The target was a protein from Bacillota annotated as a colicin import membrane protein, and the sequence used may be a single domain of it. The binding site was helical, consisting mostly of a long stretch near the N-terminus that mixed nonpolar and polar side chains. No binding was measured for this account; every structure and every effect is a prediction.

Target sequence: MALSSIMTGALLSANTSRQMAHVQSAVKSRMDGHAGVLDSEIKLDSARGGDTKKKQEELDELQKKASELAETTINTLTTANEDLKKAAKEDQEVQRAEKAAEKKKAEKAAEKKKAEKEAAEERIEKAAEASATETTEATEGVRVVTTEGSTSEHVSIDVVSEGALVSTGTVTEPVGKNVDVKV

Starting binder, a 67-residue minibinder: SEAQIRAIRKIFAGQIQAALNLLQEVIETSDDDDDDDDDDVVEIIEMIFELSAQIAQQNQEAIAALQ

Structure prediction before any mutation:
């Protein structure tokens, strides 16, 4: 499946953020291990009556750095999730706008074809009225025969049916200008 | 599209800076290297370099996808 360019960038960024969080967790685990060693050394020094002040300060600083790194790790993952949600929303909005524009363009094209068909039918009707007027001046019975002669109806029905089927297929697919413009 | 490319470059530049900050922290906390437990430090440093290489590669892929 081809991802949109917006989602591709966001997914790649989220992947590196997850790997960053993994590395951050590994660094914190090492800090926790060092803190454990310091704690054991403090207990030994205290049992011998030694001074533990310097090592206690080192332990406090290391535990502070480990806690800050844990917070940074959470922020890394939270930011990545927020960026993914933002990109998905933006991608969805772009896709909706493209669908709406395509639908509006198709509706305008159908309206134009309807107007052209109606104009063509009006011209045929007007020409038939002109012929009927000449026939009316000659005889009254010829009007009925002209109505049965329906050749203008025959032409407009067949052309519209075939054109509509082809136009429906071409309007949905070969208005590829919408697709081709995305070069 | 140019605005999107600039945004992506900014994000990946921030990730590179975060990787460098993490490397600096590992170096600063490795004063205990004299305790002969350096294999963990080397492994973590290698993970950071691999992460930096992936950030650079994925930055190029993300920019290419926008063009």
């Amino acid at each position: 499946m081809a991802l949109s360019s917006i989602m591709t960038g966001a997914l790649l960024s989220a992947n590196t953020s997850r790997q960053m969080a993994h590395v951050q967790s590994a660094v914190k685990s090492r800090m926790d291990g060092h803190a454990g060693v310091l704690d054991s050394e403090i207990k030994l020094d205290s049992a011998r009556g030694g001074d533990t002040k310097k090592k206690q300060e080192e332990l406090d600083e290391l535990q502070k750095k480990a806690s800050e790194l844990a917070e940074t790790t959470i922020n890394t993952l939270t930011t990545a999730n927020e960026d993914l949600k933002k990109a998905a929303k933006e991608d969805q909005e772009v896709q909706r706008a493209e669908k709406a524009a395509e639908k509006k363009k198709a509706e305008k094209a159908a309206e134009k074809k309807k107007a052209e068909k109606e104009a063509a039918e009006e011209r045929i009707e007007k020409a038939a009225e002109a012929s009927a007027t000449e026939t009316t001046e000659a005889t009254e019975g010829v009007r009925v025969v002209t109505t049965e002669g329906s050749t203008s109806e025959h032409v407009s029905i067949d052309v519209v049916s075939e054109g509509a089927l082809v136009s429906t297929g071409t309007v949905t697919e070969p208005v590829g200008k919408n697709v081709d413009v995305k070069v | 599209s140019e605005a999107q490319i600039r945004a992506i470059r900014k994000i990946f530049a921030g990730q590179i800076q975060a990787a460098l900050n993490l490397l600096q922290e590992v170096i600063e906390t490795s004063d205990d290297d004299d305790d002969d437990d350096d294999d963990d430090v080397v492994e973590i440093i290698e993970m950071i370099f691999e992460l930096s290489a992936q950030i650079a590669q994925q930055n190029q892929e993300a920019i290419a996808a926008l063009q």

The binder laid two helices, joined by an acidic loop, along the target from Ser5 to about Met31. Each step made one or two substitutions in the template, meaning the best design so far, and was compared with it.

## Step 1: Glu50→Asp

Glu50→Asp, in the binder's second helix, left the modelled interaction essentially unchanged. Neither residue made a lasting contact with the target, so shortening the side chain while keeping its charge probably mattered little. The template kept Glu50.

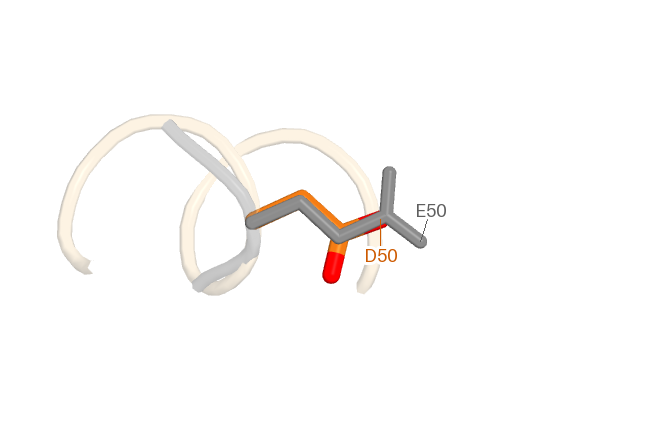
Glu50→Asp, with the old side chain in gray and the new in orange; target residues, blue in these close-ups, are too distant to appear here. Dashes in these pictures mark polar contacts in a single prediction; the discussion ignores those that don't recur across predictions.

## Step 2: Phe12→Tyr

With Phe12→Tyr in the first helix, the modelled interaction got weaker. The phenyl ring had rested against target Ser13 and Thr16, but the variant could not be placed reliably. Tyrosine adds a hydroxyl that needs both room and a hydrogen-bond partner, and this spot may have lacked either. Phe12 stayed.

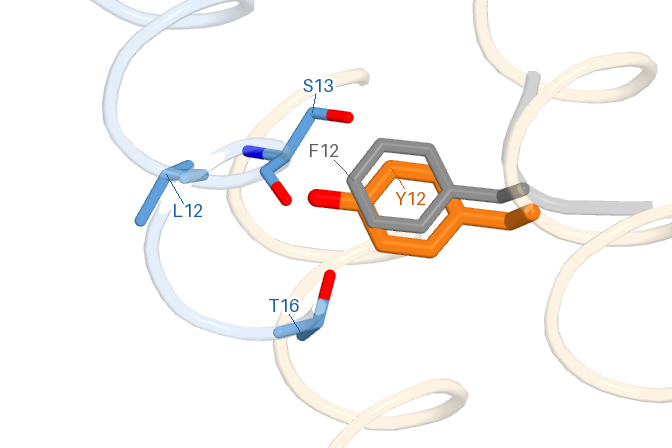
Phe12→Tyr beside target Leu12, Ser13 and Thr16.

## Step 3: Gln4→Leu and Asp32→Ala

Gln4→Leu and Asp32→Ala, at opposite ends of the first helix, together made the modelled interaction much weaker. Gln4 had lain against target Ile6, while Asp32 only grazed target His34. The variant had no dependable binding position. Both substitutions removed polar groups, but such modest contacts did not explain so large a loss, and neither could be blamed individually. Both were discarded.

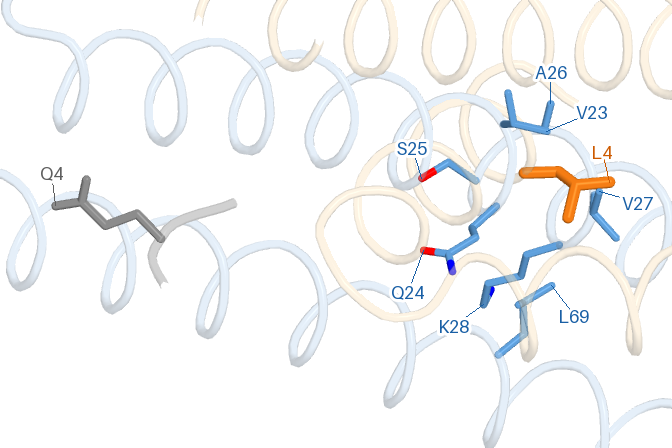
Gln4→Leu, overlaid on the earlier design's pose, with target Val23 to Lys28 and Leu69 drawn.

## Step 4: Gln58→Glu

The modelled interaction became much weaker with Gln58→Glu. In the second helix, Gln58 had touched target Leu12 and Thr16 and hydrogen-bonded to Asn15; with glutamate, the binder's placement was uncertain. Glutamate has nearly the same shape, but it cannot donate a hydrogen bond, and its charge is costly to shield from water. Either could account for the loss. The template was unchanged.

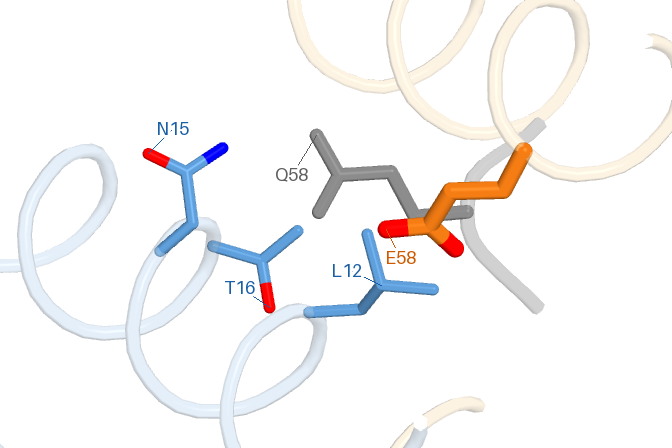
Gln58→Glu, overlaid on the earlier design's pose, near target Leu12, Asn15 and Thr16.

## Step 5: Ala62→Met

Ala62→Met, one turn further along, weakened the modelled interaction. Alanine had made only slight contact with target Gly9 and Leu12, and the variant gave no trustworthy complex. A light contact does not always signal a cavity to fill: the helices may have run too close here for methionine. Ala62 was retained.

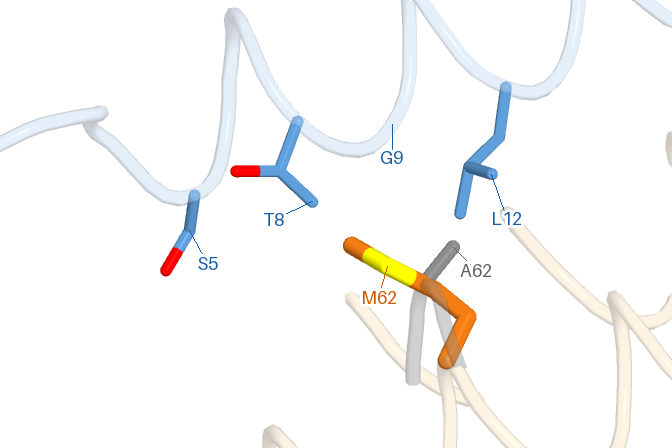
Ala62→Met facing target Ser5, Thr8, Gly9 and Leu12.

## Step 6: Asp40→Glu and Gln54→Asn

Asp40→Glu and Gln54→Asn, both in the second helix, made the modelled interaction stronger. Asp40 had scarcely reached target Arg30, whereas glutamate, one carbon longer, settled against it. Asn54 preserved the hydrogen bond that Gln54 had made to target Gln19. The binder's Asp37 also gained a salt bridge to Arg30. Better acidic surroundings for that arginine were a plausible cause, although the two substitutions were not separated. This variant became the template.

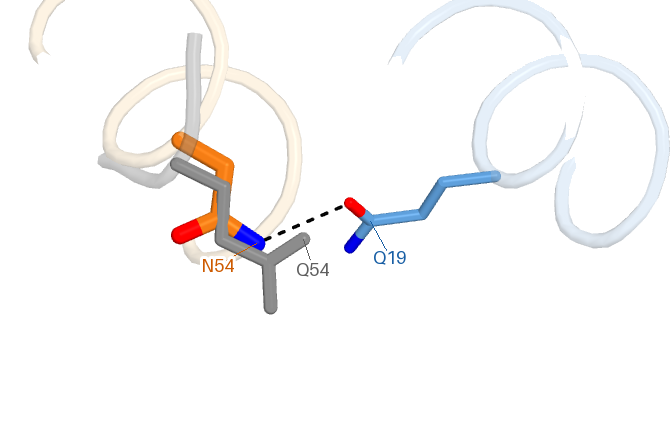
Gln54→Asn beside target Gln19.

## Step 7: Ile8→Leu and Ile48→Met

Combining Ile8→Leu in the first helix with Ile48→Met in the second left the modelled interaction much weaker. The isoleucines had only brushed target Gly9 and Val23, respectively, and the variant found no well-defined position. Those contacts explained little. Even exchanges between nonpolar residues alter shape, and these may have disturbed how the binder's own helices fitted together. Neither was kept.

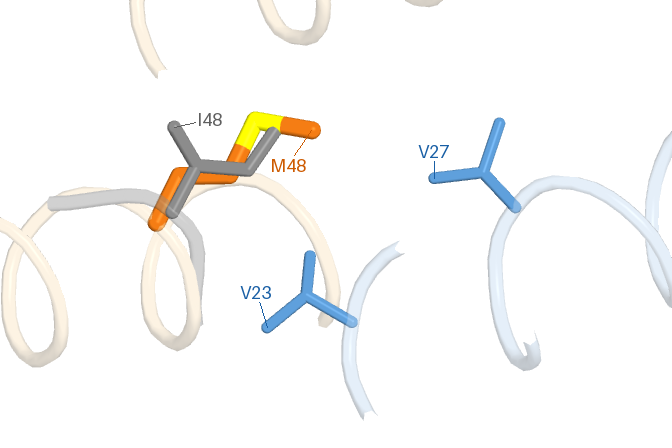
Ile48→Met near target Val23 and Val27.

## Step 8: Ala18→Val

Ala18→Val, in the middle of the first helix, gave a weaker modelled interaction. Valine touched target Met20 just as alanine had, and the binder's Gln15 gained a contact with Met20 too, so the contacts alone did not account for the result. Valine branches close to the backbone and suits helices less well than alanine, which may have contributed. Ala18 remained.

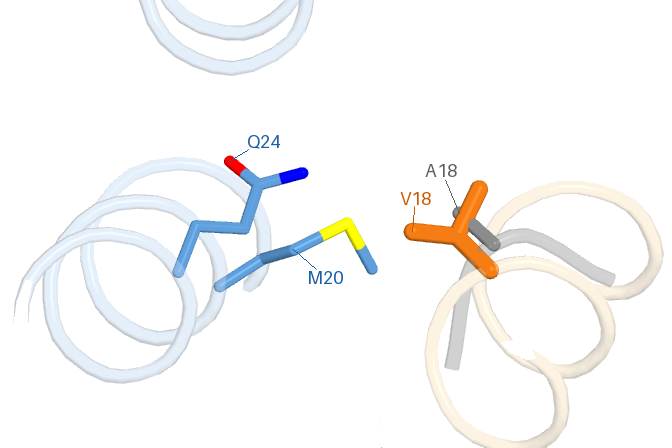
Ala18→Val beside target Met20 and Gln24.

## Step 9: Glu40→Arg and Glu61→Tyr

The second-helix pair Glu40→Arg and Glu61→Tyr made the modelled interaction much weaker. Glu40 had lain against target Arg30, and Glu61 had just skimmed target Leu12; the variant's placement was unreliable. Putting a positive charge beside Arg30 probably introduced repulsion, though the bulky tyrosine could also have been responsible. The template kept both glutamates.

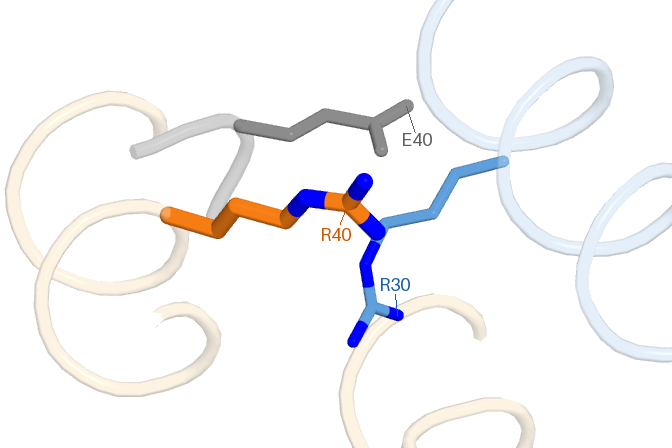
Glu40→Arg, overlaid on the earlier design's pose, next to target Arg30.

## Step 10: Val26→Met and Val41→Trp

With Val26→Met in the first helix and Val41→Trp in the second, the modelled interaction got stronger. Met26 kept valine's contact with target Val27 and extended to Arg30, whose side chain has a nonpolar stem. Trp41, despite its size, touched Arg30 less than Val41 had. Elsewhere, binder Ile44 gained a contact with target Ala26, and binder Phe12 lost one with target Leu12. Methionine's reach looked the likelier benefit, but it was not tested alone. Both substitutions entered the template.

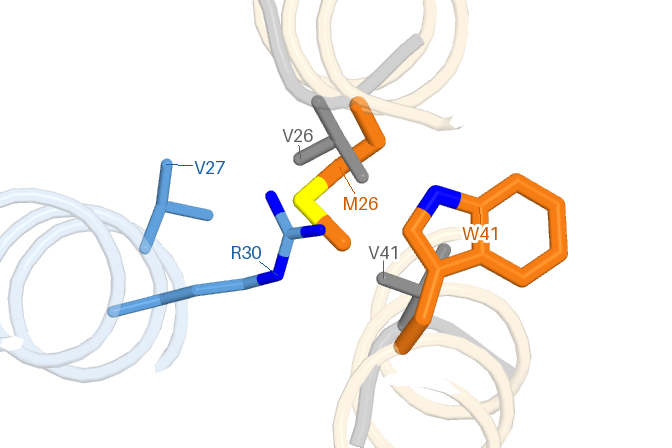
Val26→Met and Val41→Trp around target Val27 and Arg30.

## Step 11: Ile44→Ala and Ala62→Met

A much weaker modelled interaction followed Ile44→Ala and Ala62→Met in the second helix. Ile44 had covered target Ala26, Val27 and Arg30, while Ala62 still only grazed target Gly9 and Leu12. No convincing complex emerged. Trimming isoleucine probably removed useful nonpolar surface, but Met62 had already been unfavorable alone, so the cost of Ala44 remained uncertain. Both were dropped.

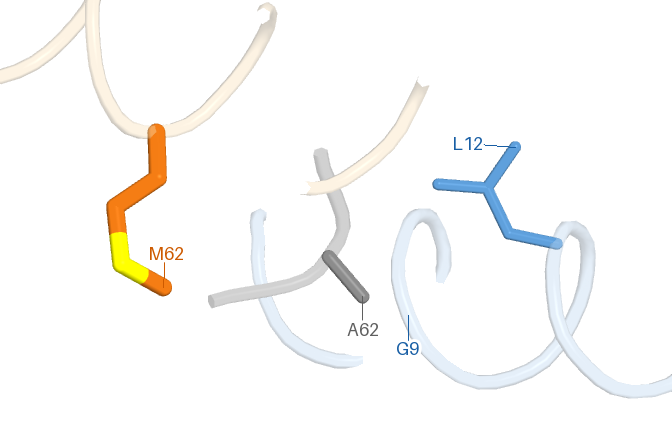
Ala62→Met, overlaid on the earlier design's pose, near target Gly9 and Leu12.

## Step 12: Leu51→Met

On its own, Leu51→Met made the modelled interaction much weaker. Leucine, central in the second helix, had nestled among target Gln19, Met20 and Val23, whereas the variant could not be positioned with confidence. Methionine is similar in size but unbranched and more flexible, which suggested that this patch depended on shape as well as hydrophobicity. Leu51 stayed.

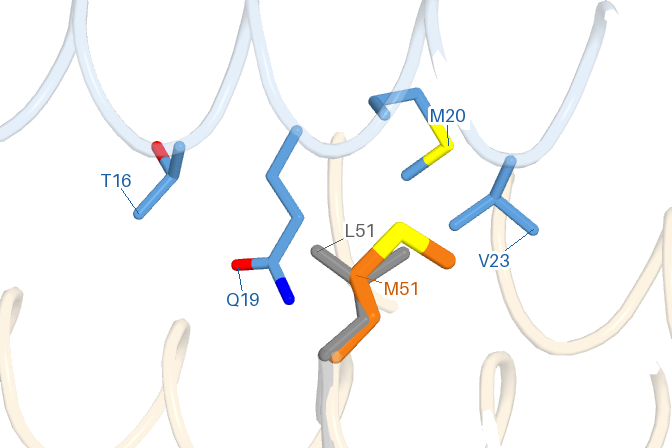
Leu51→Met among target Thr16, Gln19, Met20 and Val23.

## Step 13: Ala7→Arg

Ala7→Arg, early in the first helix, strengthened the modelled interaction. Alanine had made no persistent target contact, but arginine formed a salt bridge with Glu90, far along the target's sequence from the main site. The long, positive side chain apparently recruited a new partner at the edge of the interface. Arg7 was carried forward.

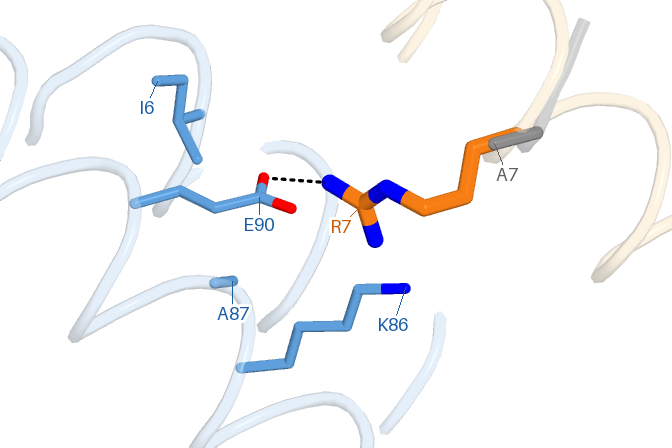
Ala7→Arg with target Ile6, Lys86, Ala87 and Glu90.

## Step 14: Gln58→Asn

The modelled interaction grew stronger with Gln58→Asn. Asparagine kept glutamine's contacts with target Leu12 and Thr16 and its hydrogen bond to Asn15, and added a hydrogen bond to the backbone of Leu12. Binder Phe12 also regained contact with that leucine, and binder Asp37 hydrogen-bonded to target His34. Taken with the glutamate in step 4, this suggested that the position favored a neutral amide, with the shorter one better placed. Asn58 joined the template.

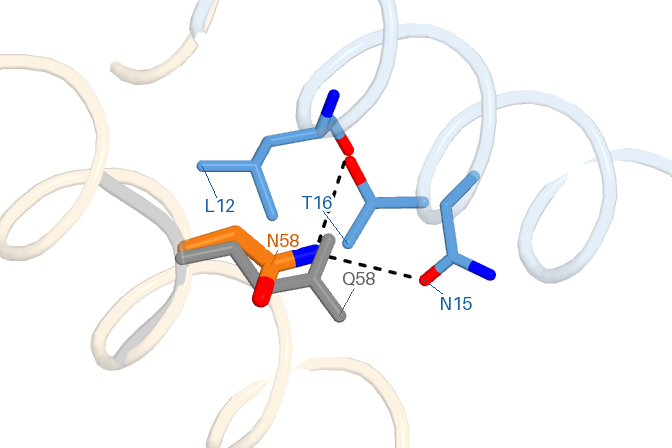
Gln58→Asn beside target Leu12, Asn15 and Thr16.

## Step 15: Gln4→Leu and Trp41→Val

Gln4→Leu and Trp41→Val left the modelled interaction about the same. Gln4 had touched target Ile6 and by now hydrogen-bonded to Glu90; leucine lost that bond and hardly met Ile6. Valine at binder position 41 restored closer contact with target Arg30. The effects may have cancelled, or both may have been small. Either way, Leu4 was tolerated here, unlike in its pairing in step 3, and Trp41 appeared dispensable. The template was left as it was.

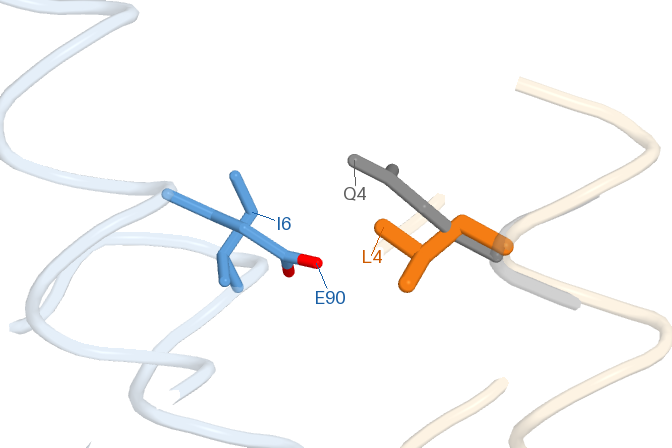
Gln4→Leu near target Ile6 and Glu90.

## The resulting design and the target's preferences

The best design overall was the template from step 14, carrying Ala7→Arg, Val26→Met, Asp40→Glu, Val41→Trp, Gln54→Asn and Gln58→Asn. Its modelled interaction was much stronger than the starting binder's, and its interface was predicted with confidence.

Final sequence: SEAQIRRIRKIFAGQIQAALNLLQEMIETSDDDDDDDDDEWVEIIEMIFELSANIAQNNQEAIAALQ

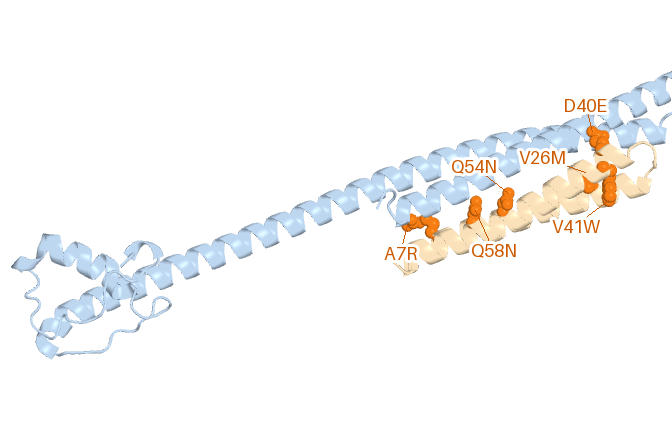
The final complex, with the target in pale blue, the binder in pale orange and side chains that differ from the start as orange spheres.

The predictions favored a closely fitted nonpolar strip along the target helix. On the binder, this meant Phe12 against target Leu12 and Ser13, a small Ala18 and a branched Leu51 around Met20, and Ile44 and Met26 over Val27 and Arg30. Binder Leu22 and Met47 also covered target Val23, though neither was varied.

Polar target residues were best served by neutral amides in the middle and complementary charges toward the ends. Binder Asn58 met target Asn15 and the Leu12 backbone, Asn54 met Gln19, and the unvaried Gln15 bonded to Ser13, Thr16 and Ser17. Binder Arg7 paired with target Glu90, Glu40 lay against Arg30, and Glu25 and Glu28 paired with Lys65.

The predictions argued against a negative charge at binder position 58, larger side chains at 12, 18 and 62, and methionine at 51. Less certainly, because the evidence came from paired substitutions, they also discouraged a positive charge facing target Arg30, trimming binder Ile44, and reshaping binder Ile8 and Ile48.